# Side chains at an antibody interface with a phage protein

The target is a phage protein, possibly a single domain of it: MSMEDMQEEIELWEINTQSFTVFNSMSTQWRTGMGGATGLDYAVLPVVMELLDVEQDDRKRVFGDVRLMEQEALDTMADARD

The starting antibody Fv, with its heavy (HC) and light (LC) chains each numbered sequentially, is: VH: QVQLQESGPGLVKPSETLSLTCTVSGFSVSGHAWHWVRQAPGKGLEWLGVIISEDLYYYNTPFTSRLTISVDTSKNQFSLKLSSVTAADTAVYYCARADMGAFDHWGQGTLVTVSS VL: EIVLTQSPDFQSVTPKEKVTITCRASQSVGNNLHWYQQKPDQSPKLLIKHASTLQSGIPSRFSGSGSGTDFTLTINSLEAEDAATYYCQQSSSALWTFGQGTKLEIK

Predicted complex (target, then binder):
């Protein structure tokens, strides 16, 4: 992945404010284990989507976006410990 | 060990506000979502609502105009207020915590009776 | 609203028999279906989470199965202490709901 590809991808995420807002609204819902964060509690996601007026037709896409953001956050947390 | 304990008046007059507090120990209230569930005598369980954070909460449809759930992080508590109560609001009230949607921790429950 | 309908409402059973309780959802809940046991004057206790995962500390005679709309709780060899009311609950939507309950009594 080139530097230009990374910049374009970051810009697309910033433009997709809805998915970022949903992810950020879940930030207090990290599940933890012995080695730190293990993932988000997704049982909260339907409530967050409802409160943020995510249209039904958009929910599968927003869920996928949140999972991508979750994985990037977990990778970043793991790198910081190494 | 996470423990939940409900507290508040057991008797409330009709038209007044039912107010309960759940004290959380062994875990931070600010790190999770917290729920209220009630059970009228001889009846089933009824989910009332959830608070995710100070600004994010969701209430069961019949209660949207009467229910307030709030969190007090300094006391490690969350609370329930139900306004304009009637005899139909007589129930055992439980606070609860869910993990991935399953209620794995419950308070012991407190009976609130709505009576003149 | 997702309505959960349990069957039967009431069952009188003999110890050591196999007991089956069903929960039907009005629309798919995936595997976001959980089972609770409640004895008189006690808080509910989680038995099965996510359709089939046994909660820590629950006897292995309890099991769950199903996905989507049709779910089953099974008690493989009933003990006298299993006399209780059982509830299913879904967490698939923003609005969580419980089934109406199934009461088991010992003959």
């Amino acid at each position: 992945m080139s530097m230009e590809d990374m910049q374009e991808e970051i810009e697309l995420w910033e433009i997709n404010t809805q998915s970022f807002t949903v992810f950020n609204s879940m930030s207090t819902q990290w599940r933890t284990g012995m080695g730190g964060a293990t993932g988000l509690d997704y049982a909260v996601l339907p409530v967050v989507m409802e409160l943020l007026d995510v249209e039904q037709d958009d929910r599968k896409r927003v869920f996928g976006d949140v999972r991508l953001m979750e994985q990037e956050a977990l990778d970043t947390m793991a790198d910081a410990r190494d | 060990q996470v423990q939940l304990q409900e507290s508040g008046p057991g008797l409330v007059k009709p038209s007044e506000t039912l107010s309960l507090t759940c004290t959380v120990s062994g875990f931070s209230v600010s790190g999770h979502a917290w729920h209220w569930v009630r059970q009228a005598p001889g009846k089933g369980l009824e989910w009332l609502g959830v608070i995710i954070s100070e600004d994010l909460y969701y209430y069961n449809t019949p209660f949207t105009s009467r229910l307030t759930i709030s969190v007090d992080t300094s006391k490690n508590q969350f609370s329930l207020k139900l306004s304009s109560v009637t005899a139909a609001d007589t129930a055992v009230y439980y606070c609860a915590r869910a993990d991935m949607g399953a209620f794995d921790h419950w308070g012991q429950g407190t009976l609130v009776t709505v009576s003149s | 609203e997702i309505v959960l309908t349990q069957s039967p409402d009431f069952q009188s059973v003999t110890p050591k028999e196999k007991v089956t309780i069903t929960c039907r959802a009005s629309q798919s809940v995936g595997n976001n279906l959980h089972w609770y046991q409640q004895k008189p004057d006690q808080s509910p206790k989680l038995l099965i989470k996510h359709a089939s995962t046994l909660q820590s500390g629950i006897p292995s005679r309890f099991s769950g199965s199903g996905s989507g709309t049709d779910f089953t709780l099974t008690i493989n060899s009933l003990e006298a202490e299993d006399a209780a009311t059982y509830y299913c609950q879904q967490s698939s939507s923003a609005l969580w709901t419980f089934g109406q309950g199934t009461k088991l009594e010992i003959k």

However plausible they look, all structures and binding effects here are computed, not measured.

## CDR-H2 and CDR-H3 beside target Leu51 and Asp41

After changing HC leucine 56 to threonine and HC glycine 101 to arginine, predicted binding is far worse than that of the parent, the best design so far. HC Leu56 rests against target Ser25 and Leu51, while HC Gly101 grazes target Asp41 and Ala43. The mutant has no reliable pose; threonine may cover too little surface, or arginine may not fit.

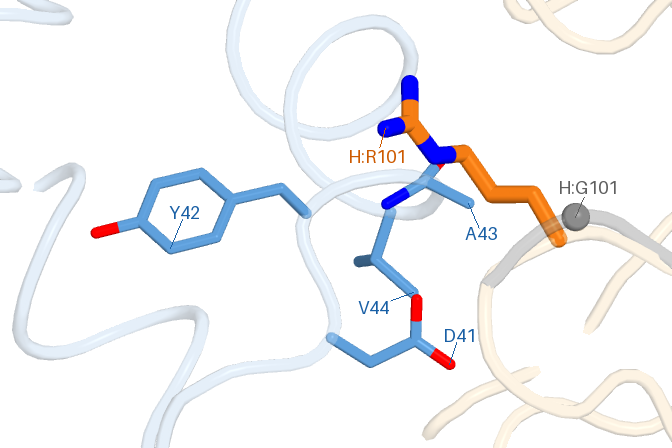
HC glycine 101 to arginine is laid onto the parent's pose near target Asp41 and Ala43, with the old residue gray, the new orange and the target blue. In every panel, a dashed line is a polar contact in that particular model; only those that persist from model to model count as bonds in the text.

Changing HC tyrosine 57 to serine greatly increases predicted affinity. Both residues only brush target Leu51, so direct contact does not explain the gain. Nearby, the backbone hydrogen bond involving HC Ile52 moves from target Gln29 to Thr28, suggesting that the smaller side chain lets the loop settle differently. This mutant becomes the parent.

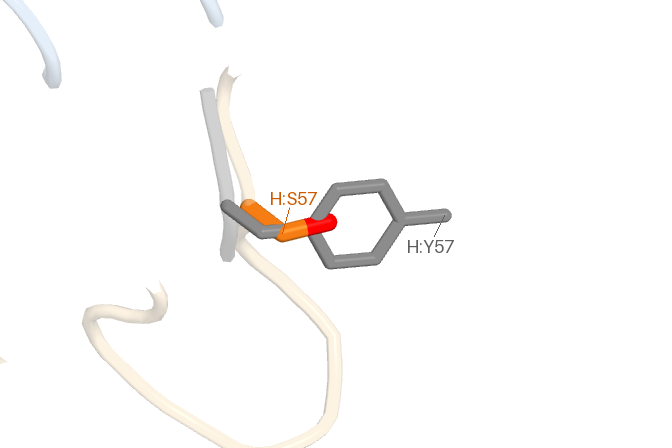
HC tyrosine 57 to serine is shown with no target residue near enough to draw.

With HC serine 57 to tyrosine and HC alanine 98 to tyrosine, the modelled complex binds much less tightly than the parent. The original residues lightly touch target Leu51 and Asp41, respectively, and the mutant cannot be placed confidently. Restoring HC Tyr57 probably costs something, which leaves the effect of the second ring uncertain.

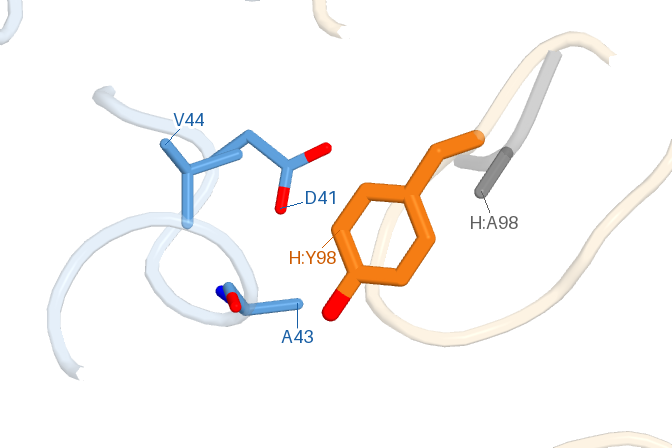
HC alanine 98 to tyrosine is laid onto the parent's pose beside target Asp41, Ala43 and Val44.

## The target's Thr28 loop and Val47 helix

Against the parent, the mutant with HC histidine 32 to tyrosine and HC alanine 33 to serine is predicted to bind better. HC residue 32 trades a backbone-to-backbone hydrogen bond with target Thr28 for a backbone hydrogen bond to Gln29, while HC residue 33 still skims target Gln29 and Val44. HC Val50 takes over from HC Ile52 against target Val47. Neither substitution can be credited alone, and both are carried forward.

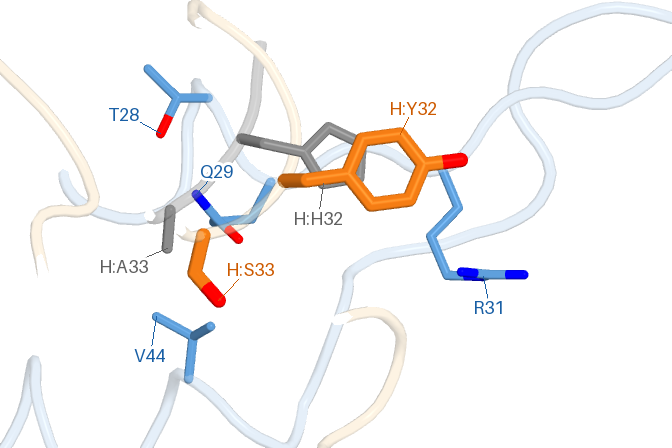
HC histidine 32 to tyrosine and alanine 33 to serine appear with target Thr28, Gln29, Arg31 and Val44.

Binding after changing HC valine 29 to isoleucine and HC serine 33 to alanine is predicted to be worse than the parent's. HC residue 29 makes no lasting target contact in either form, and HC Ala33 keeps serine's faint contacts with target Gln29 and Val44. The contacts leave this loss unexplained.

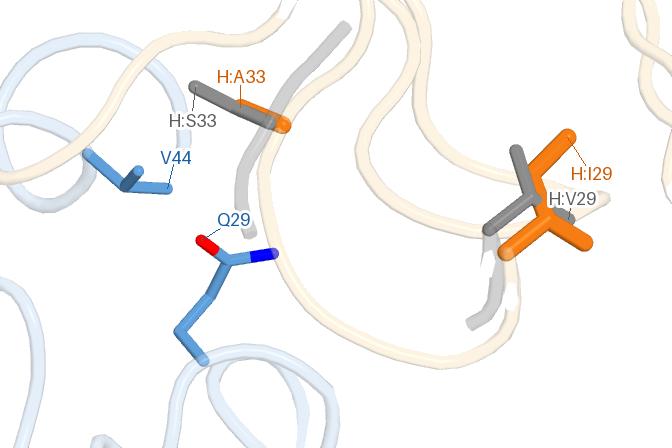
HC serine 33 to alanine and valine 29 to isoleucine appear with target Gln29 and Val44.

Introducing HC tyrosine 58 to histidine and LC alanine 94 to isoleucine sharply lowers computed affinity. In the parent, HC Tyr58 lies across target Val47, Glu50 and Leu51, and LC Ala94 fits against Pro46, Val47 and Glu50 of the same helix. No dependable pose emerges. The smaller, more polar histidine may cover the helix poorly, or the branched isoleucine may crowd it.

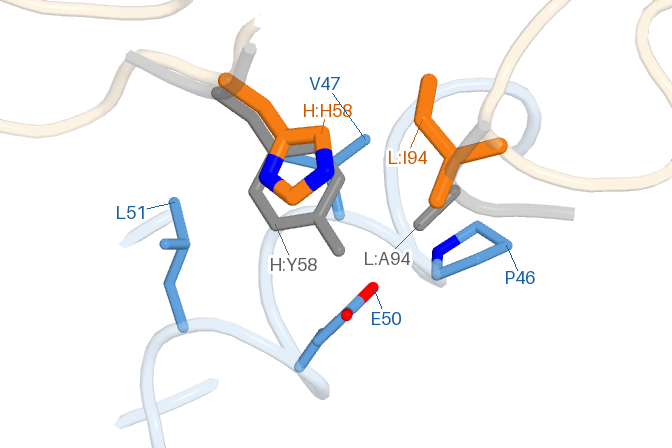
LC alanine 94 to isoleucine and HC tyrosine 58 to histidine are drawn with target Pro46, Val47, Glu50 and Leu51.

The complex carrying HC tyrosine 32 to glutamine and HC aspartate 99 to glutamate is expected to be far weaker than the parent's. HC Gln32 loses the backbone hydrogen bond to target Gln29, and HC Glu99 loses the salt bridge with target Arg31, although HC Ile52 regains target Val47. Glutamate keeps the charge but is one carbon longer, so the bridge appears to depend on geometry too.

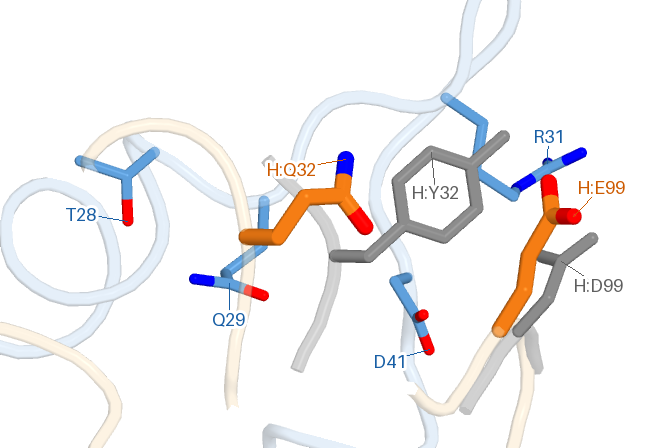
HC tyrosine 32 to glutamine and aspartate 99 to glutamate appear with target Thr28, Gln29, Arg31 and Asp41.

Compared with the parent, the pairing of HC serine 53 to aspartate and LC serine 91 to glycine gives better predicted binding. HC Asp53 sits against target Thr28, which serine hardly reaches, while LC residue 91 stays in marginal contact with target Ala43. HC Tyr32 adds a backbone-to-backbone hydrogen bond with target Thr28 and packing against Arg31. A closer fit along this stretch may explain the gain, and both substitutions join the parent.

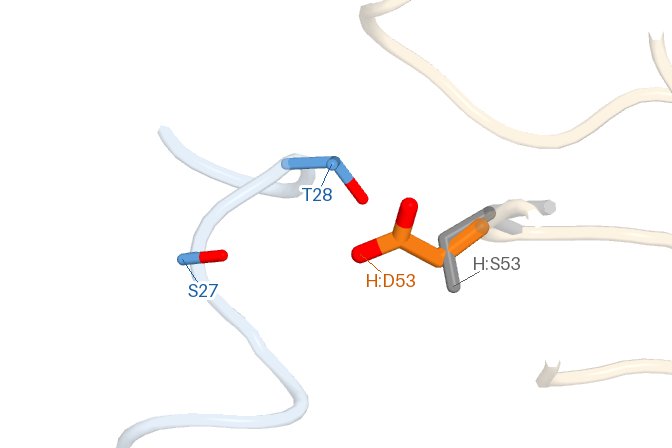
HC serine 53 to aspartate is shown beside target Ser27 and Thr28.

After changing HC tyrosine 32 to histidine and HC leucine 56 to isoleucine, modelled binding is far worse than the parent's. HC His32 keeps the backbone hydrogen bonds but no longer leans on target Arg31. HC Ile56 holds target Ser25 but loses Leu51, perhaps because it branches closer to the backbone than leucine. Either packing loss could contribute.

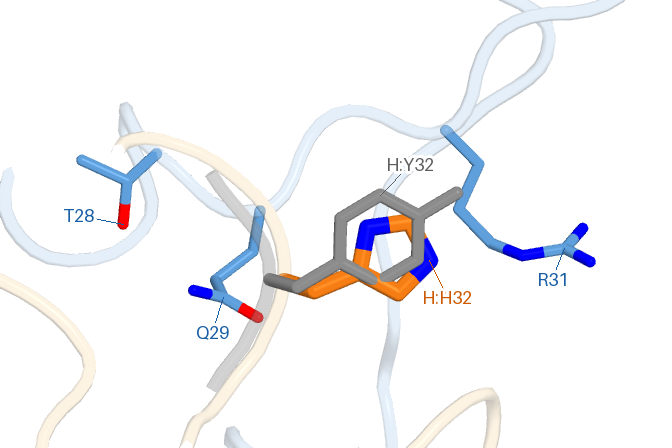
HC tyrosine 32 to histidine is drawn with target Thr28, Gln29 and Arg31.

## Packing from target Asp41 to Leu51

Introducing HC serine 57 to phenylalanine and HC methionine 100 to leucine greatly decreases predicted affinity. HC Met100 lies against target Arg31 and Asp41 and makes a backbone hydrogen bond to the latter, whereas HC Ser57 scarcely meets target Leu51. The mutant's pose is uncertain. Phenylalanine restores tyrosine-like bulk, and leucine may not follow the path of the flexible methionine.

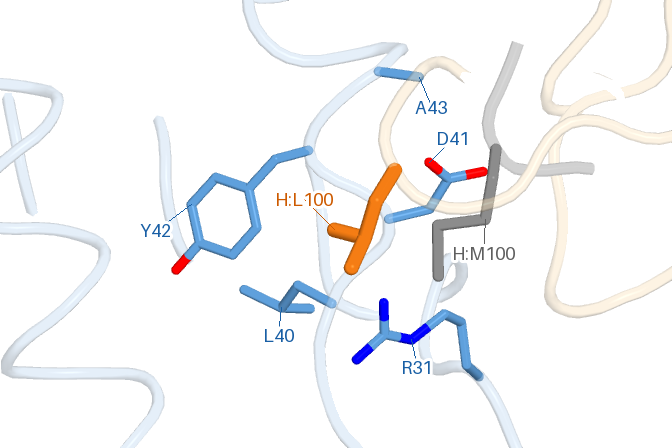
HC methionine 100 to leucine appears near target Arg31, Leu40 and Asp41.

With HC isoleucine 52 to tyrosine and HC aspartate 53 to serine, the complex is computed to bind far less tightly than the parent. HC Ile52 nestles against target Val44 and makes a backbone hydrogen bond to Thr28, which HC Asp53 also contacts. Without a trustworthy mutant pose, crowding by the ring and loss of the aspartate contact remain only possibilities.

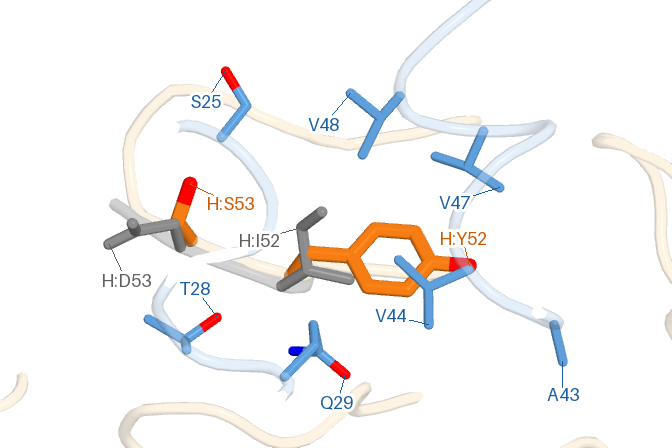
HC isoleucine 52 to tyrosine and aspartate 53 to serine are laid onto the parent's pose near target Thr28, Gln29, Val44 and Val47.

Set against the parent, the mutant with HC valine 50 to methionine and LC tryptophan 96 to valine has far worse predicted binding. The original side chains make nonpolar contacts with target Val47 and Ala43, respectively. The mutant finds no convincing placement; methionine may be too long, or removing the broad tryptophan ring may leave a cavity.

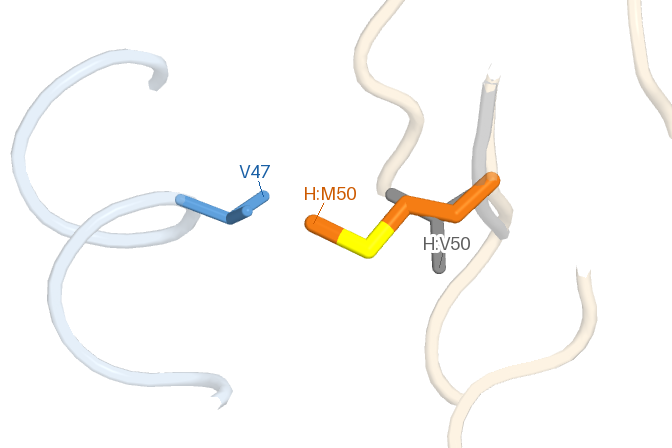
HC valine 50 to methionine is laid onto the parent's pose beside target Val47.

Binding after changing HC isoleucine 52 to valine and LC alanine 94 to lysine is expected to be much poorer than the parent's. Both positions face the target helix, HC Ile52 at Val44 and LC Ala94 at Pro46, Val47 and Glu50, and the new contacts cannot be assigned reliably. Valine may underfill its site, or lysine may be too large despite the opposite charge nearby.

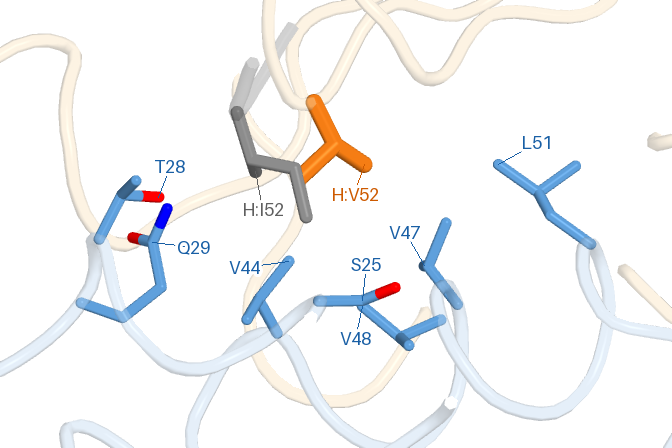
HC isoleucine 52 to valine is shown with target Thr28, Gln29, Val44 and Val47.

## CDR-H1 and CDR-H3 around target Arg31

Introducing HC tyrosine 32 to asparagine and HC methionine 100 to lysine steeply reduces modelled affinity. Both parent side chains press against target Arg31, and the mutant has no well-defined pose. Asparagine lacks the flat ring that suits arginine, while lysine could be repelled by that arginine even with target Asp41 close by.

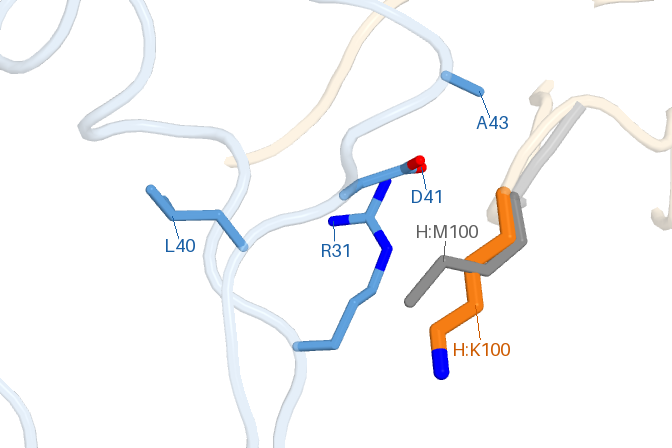
HC methionine 100 to lysine is drawn with target Arg31, Leu40, Asp41 and Ala43.

The complex with HC tyrosine 32 to histidine and HC methionine 100 to glycine is predicted to bind less tightly than the parent. The backbone hydrogen bonds survive, but both positions stop packing against target Arg31, and HC Gly100 also gives up packing against target Asp41. The decline is milder than when HC His32 accompanies HC Ile56, hinting that the leucine at HC position 56 is particularly hard to replace.

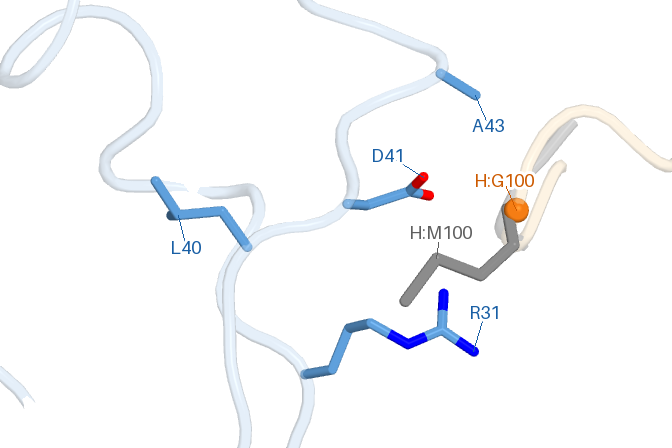
HC methionine 100 to glycine appears with target Arg31, Leu40, Asp41 and Ala43.

Relative to the parent, combining HC serine 33 to phenylalanine with LC serine 93 to aspartate gives far worse computed binding. HC Ser33 only grazes target Gln29, Arg31 and Val44, as LC Ser93 does target Pro46. The mutant cannot be positioned with confidence. Light contact need not mean spare room, so the ring may clash, though the added charge could also matter.

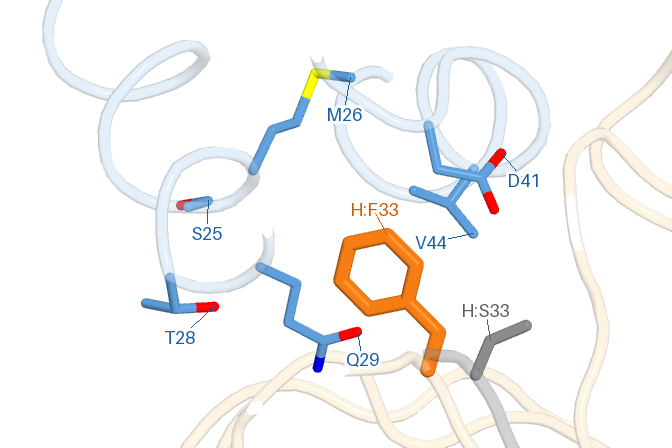
HC serine 33 to phenylalanine is shown near target Thr28, Gln29, Asp41 and Val44.

After changing HC serine 33 to glycine and HC aspartate 99 to proline, predicted binding falls far below the parent's. HC Gly33 gains a backbone hydrogen bond to target Gln29, but the uncharged HC Pro99 cannot form the salt bridge with target Arg31. HC Tyr32 also loses its hydrogen bonds and packing, suggesting that the disturbance spreads beyond the substituted residues.

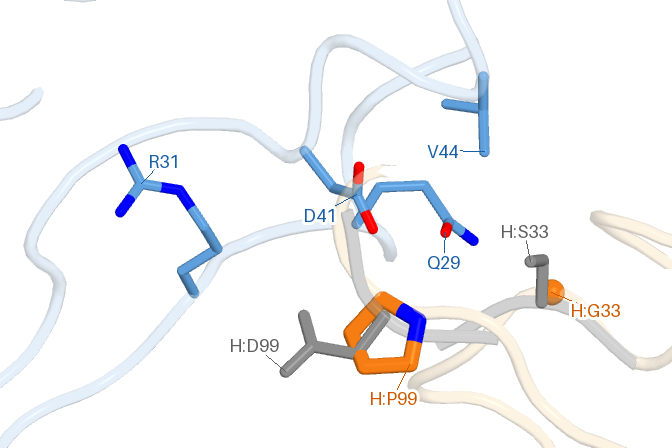
HC aspartate 99 to proline and serine 33 to glycine appear with target Gln29, Arg31, Asp41 and Val44.

Introducing HC tyrosine 32 to lysine and HC serine 57 to arginine greatly lowers expected affinity. HC Lys32 keeps the hydrogen bond to target Gln29 but loses the Thr28 bond and the packing against like-charged Arg31. HC Arg57 still just brushes target Leu51, yet its loop seems to shift: HC Val50 loses target Val47, HC Ile52 its bond to target Thr28, and HC Leu56 target Ser25.

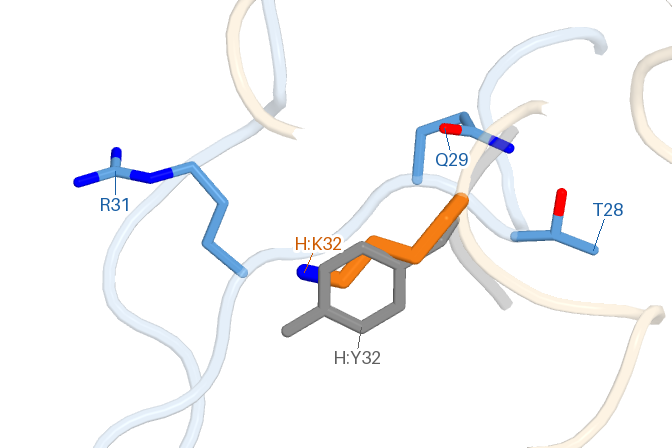
HC tyrosine 32 to lysine is drawn with target Thr28, Gln29 and Arg31.

## The whole interface

The best design carries HC Tyr32, Ser33, Asp53 and Ser57 together with LC Gly91. Its interface is confidently modelled, and it is predicted to bind far better than the starting Fv.

Its sequence is: VH: QVQLQESGPGLVKPSETLSLTCTVSGFSVSGYSWHWVRQAPGKGLEWLGVIIDEDLSYYNTPFTSRLTISVDTSKNQFSLKLSSVTAADTAVYYCARADMGAFDHWGQGTLVTVSS VL: EIVLTQSPDFQSVTPKEKVTITCRASQSVGNNLHWYQQKPDQSPKLLIKHASTLQSGIPSRFSGSGSGTDFTLTINSLEAEDAATYYCQQGSSALWTFGQGTKLEIK

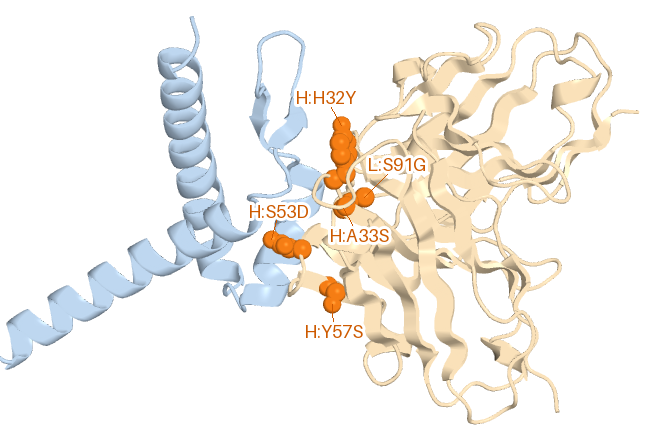
The whole complex shows the target in pale blue, the binder in pale orange and the side chains that differ from the start as orange spheres.

Around target Arg31, the predictions favor a tyrosine ring at HC 32, a short acidic aspartate at HC 99 and a flexible methionine at HC 100. Backbone hydrogen bonds to target Thr28, Gln29 and Asp41 support this patch, with HC Asp53 resting against Thr28. Along the target helix from Ala43 to Leu51, they favor closely fitted nonpolar and aromatic side chains: HC Val50, Ile52, Leu56 and Tyr58, and LC Ala94 and Trp96.

They also favor small residues where contact is light, especially serine at HC 57, the only substitution assessed alone. The warnings come mostly from paired substitutions and are less certain: avoid bulk at HC 33, 57, 98 and 101 and at LC 94, positive charge beside target Arg31, and even conservative changes of length or branching at HC 52, 56 and 99.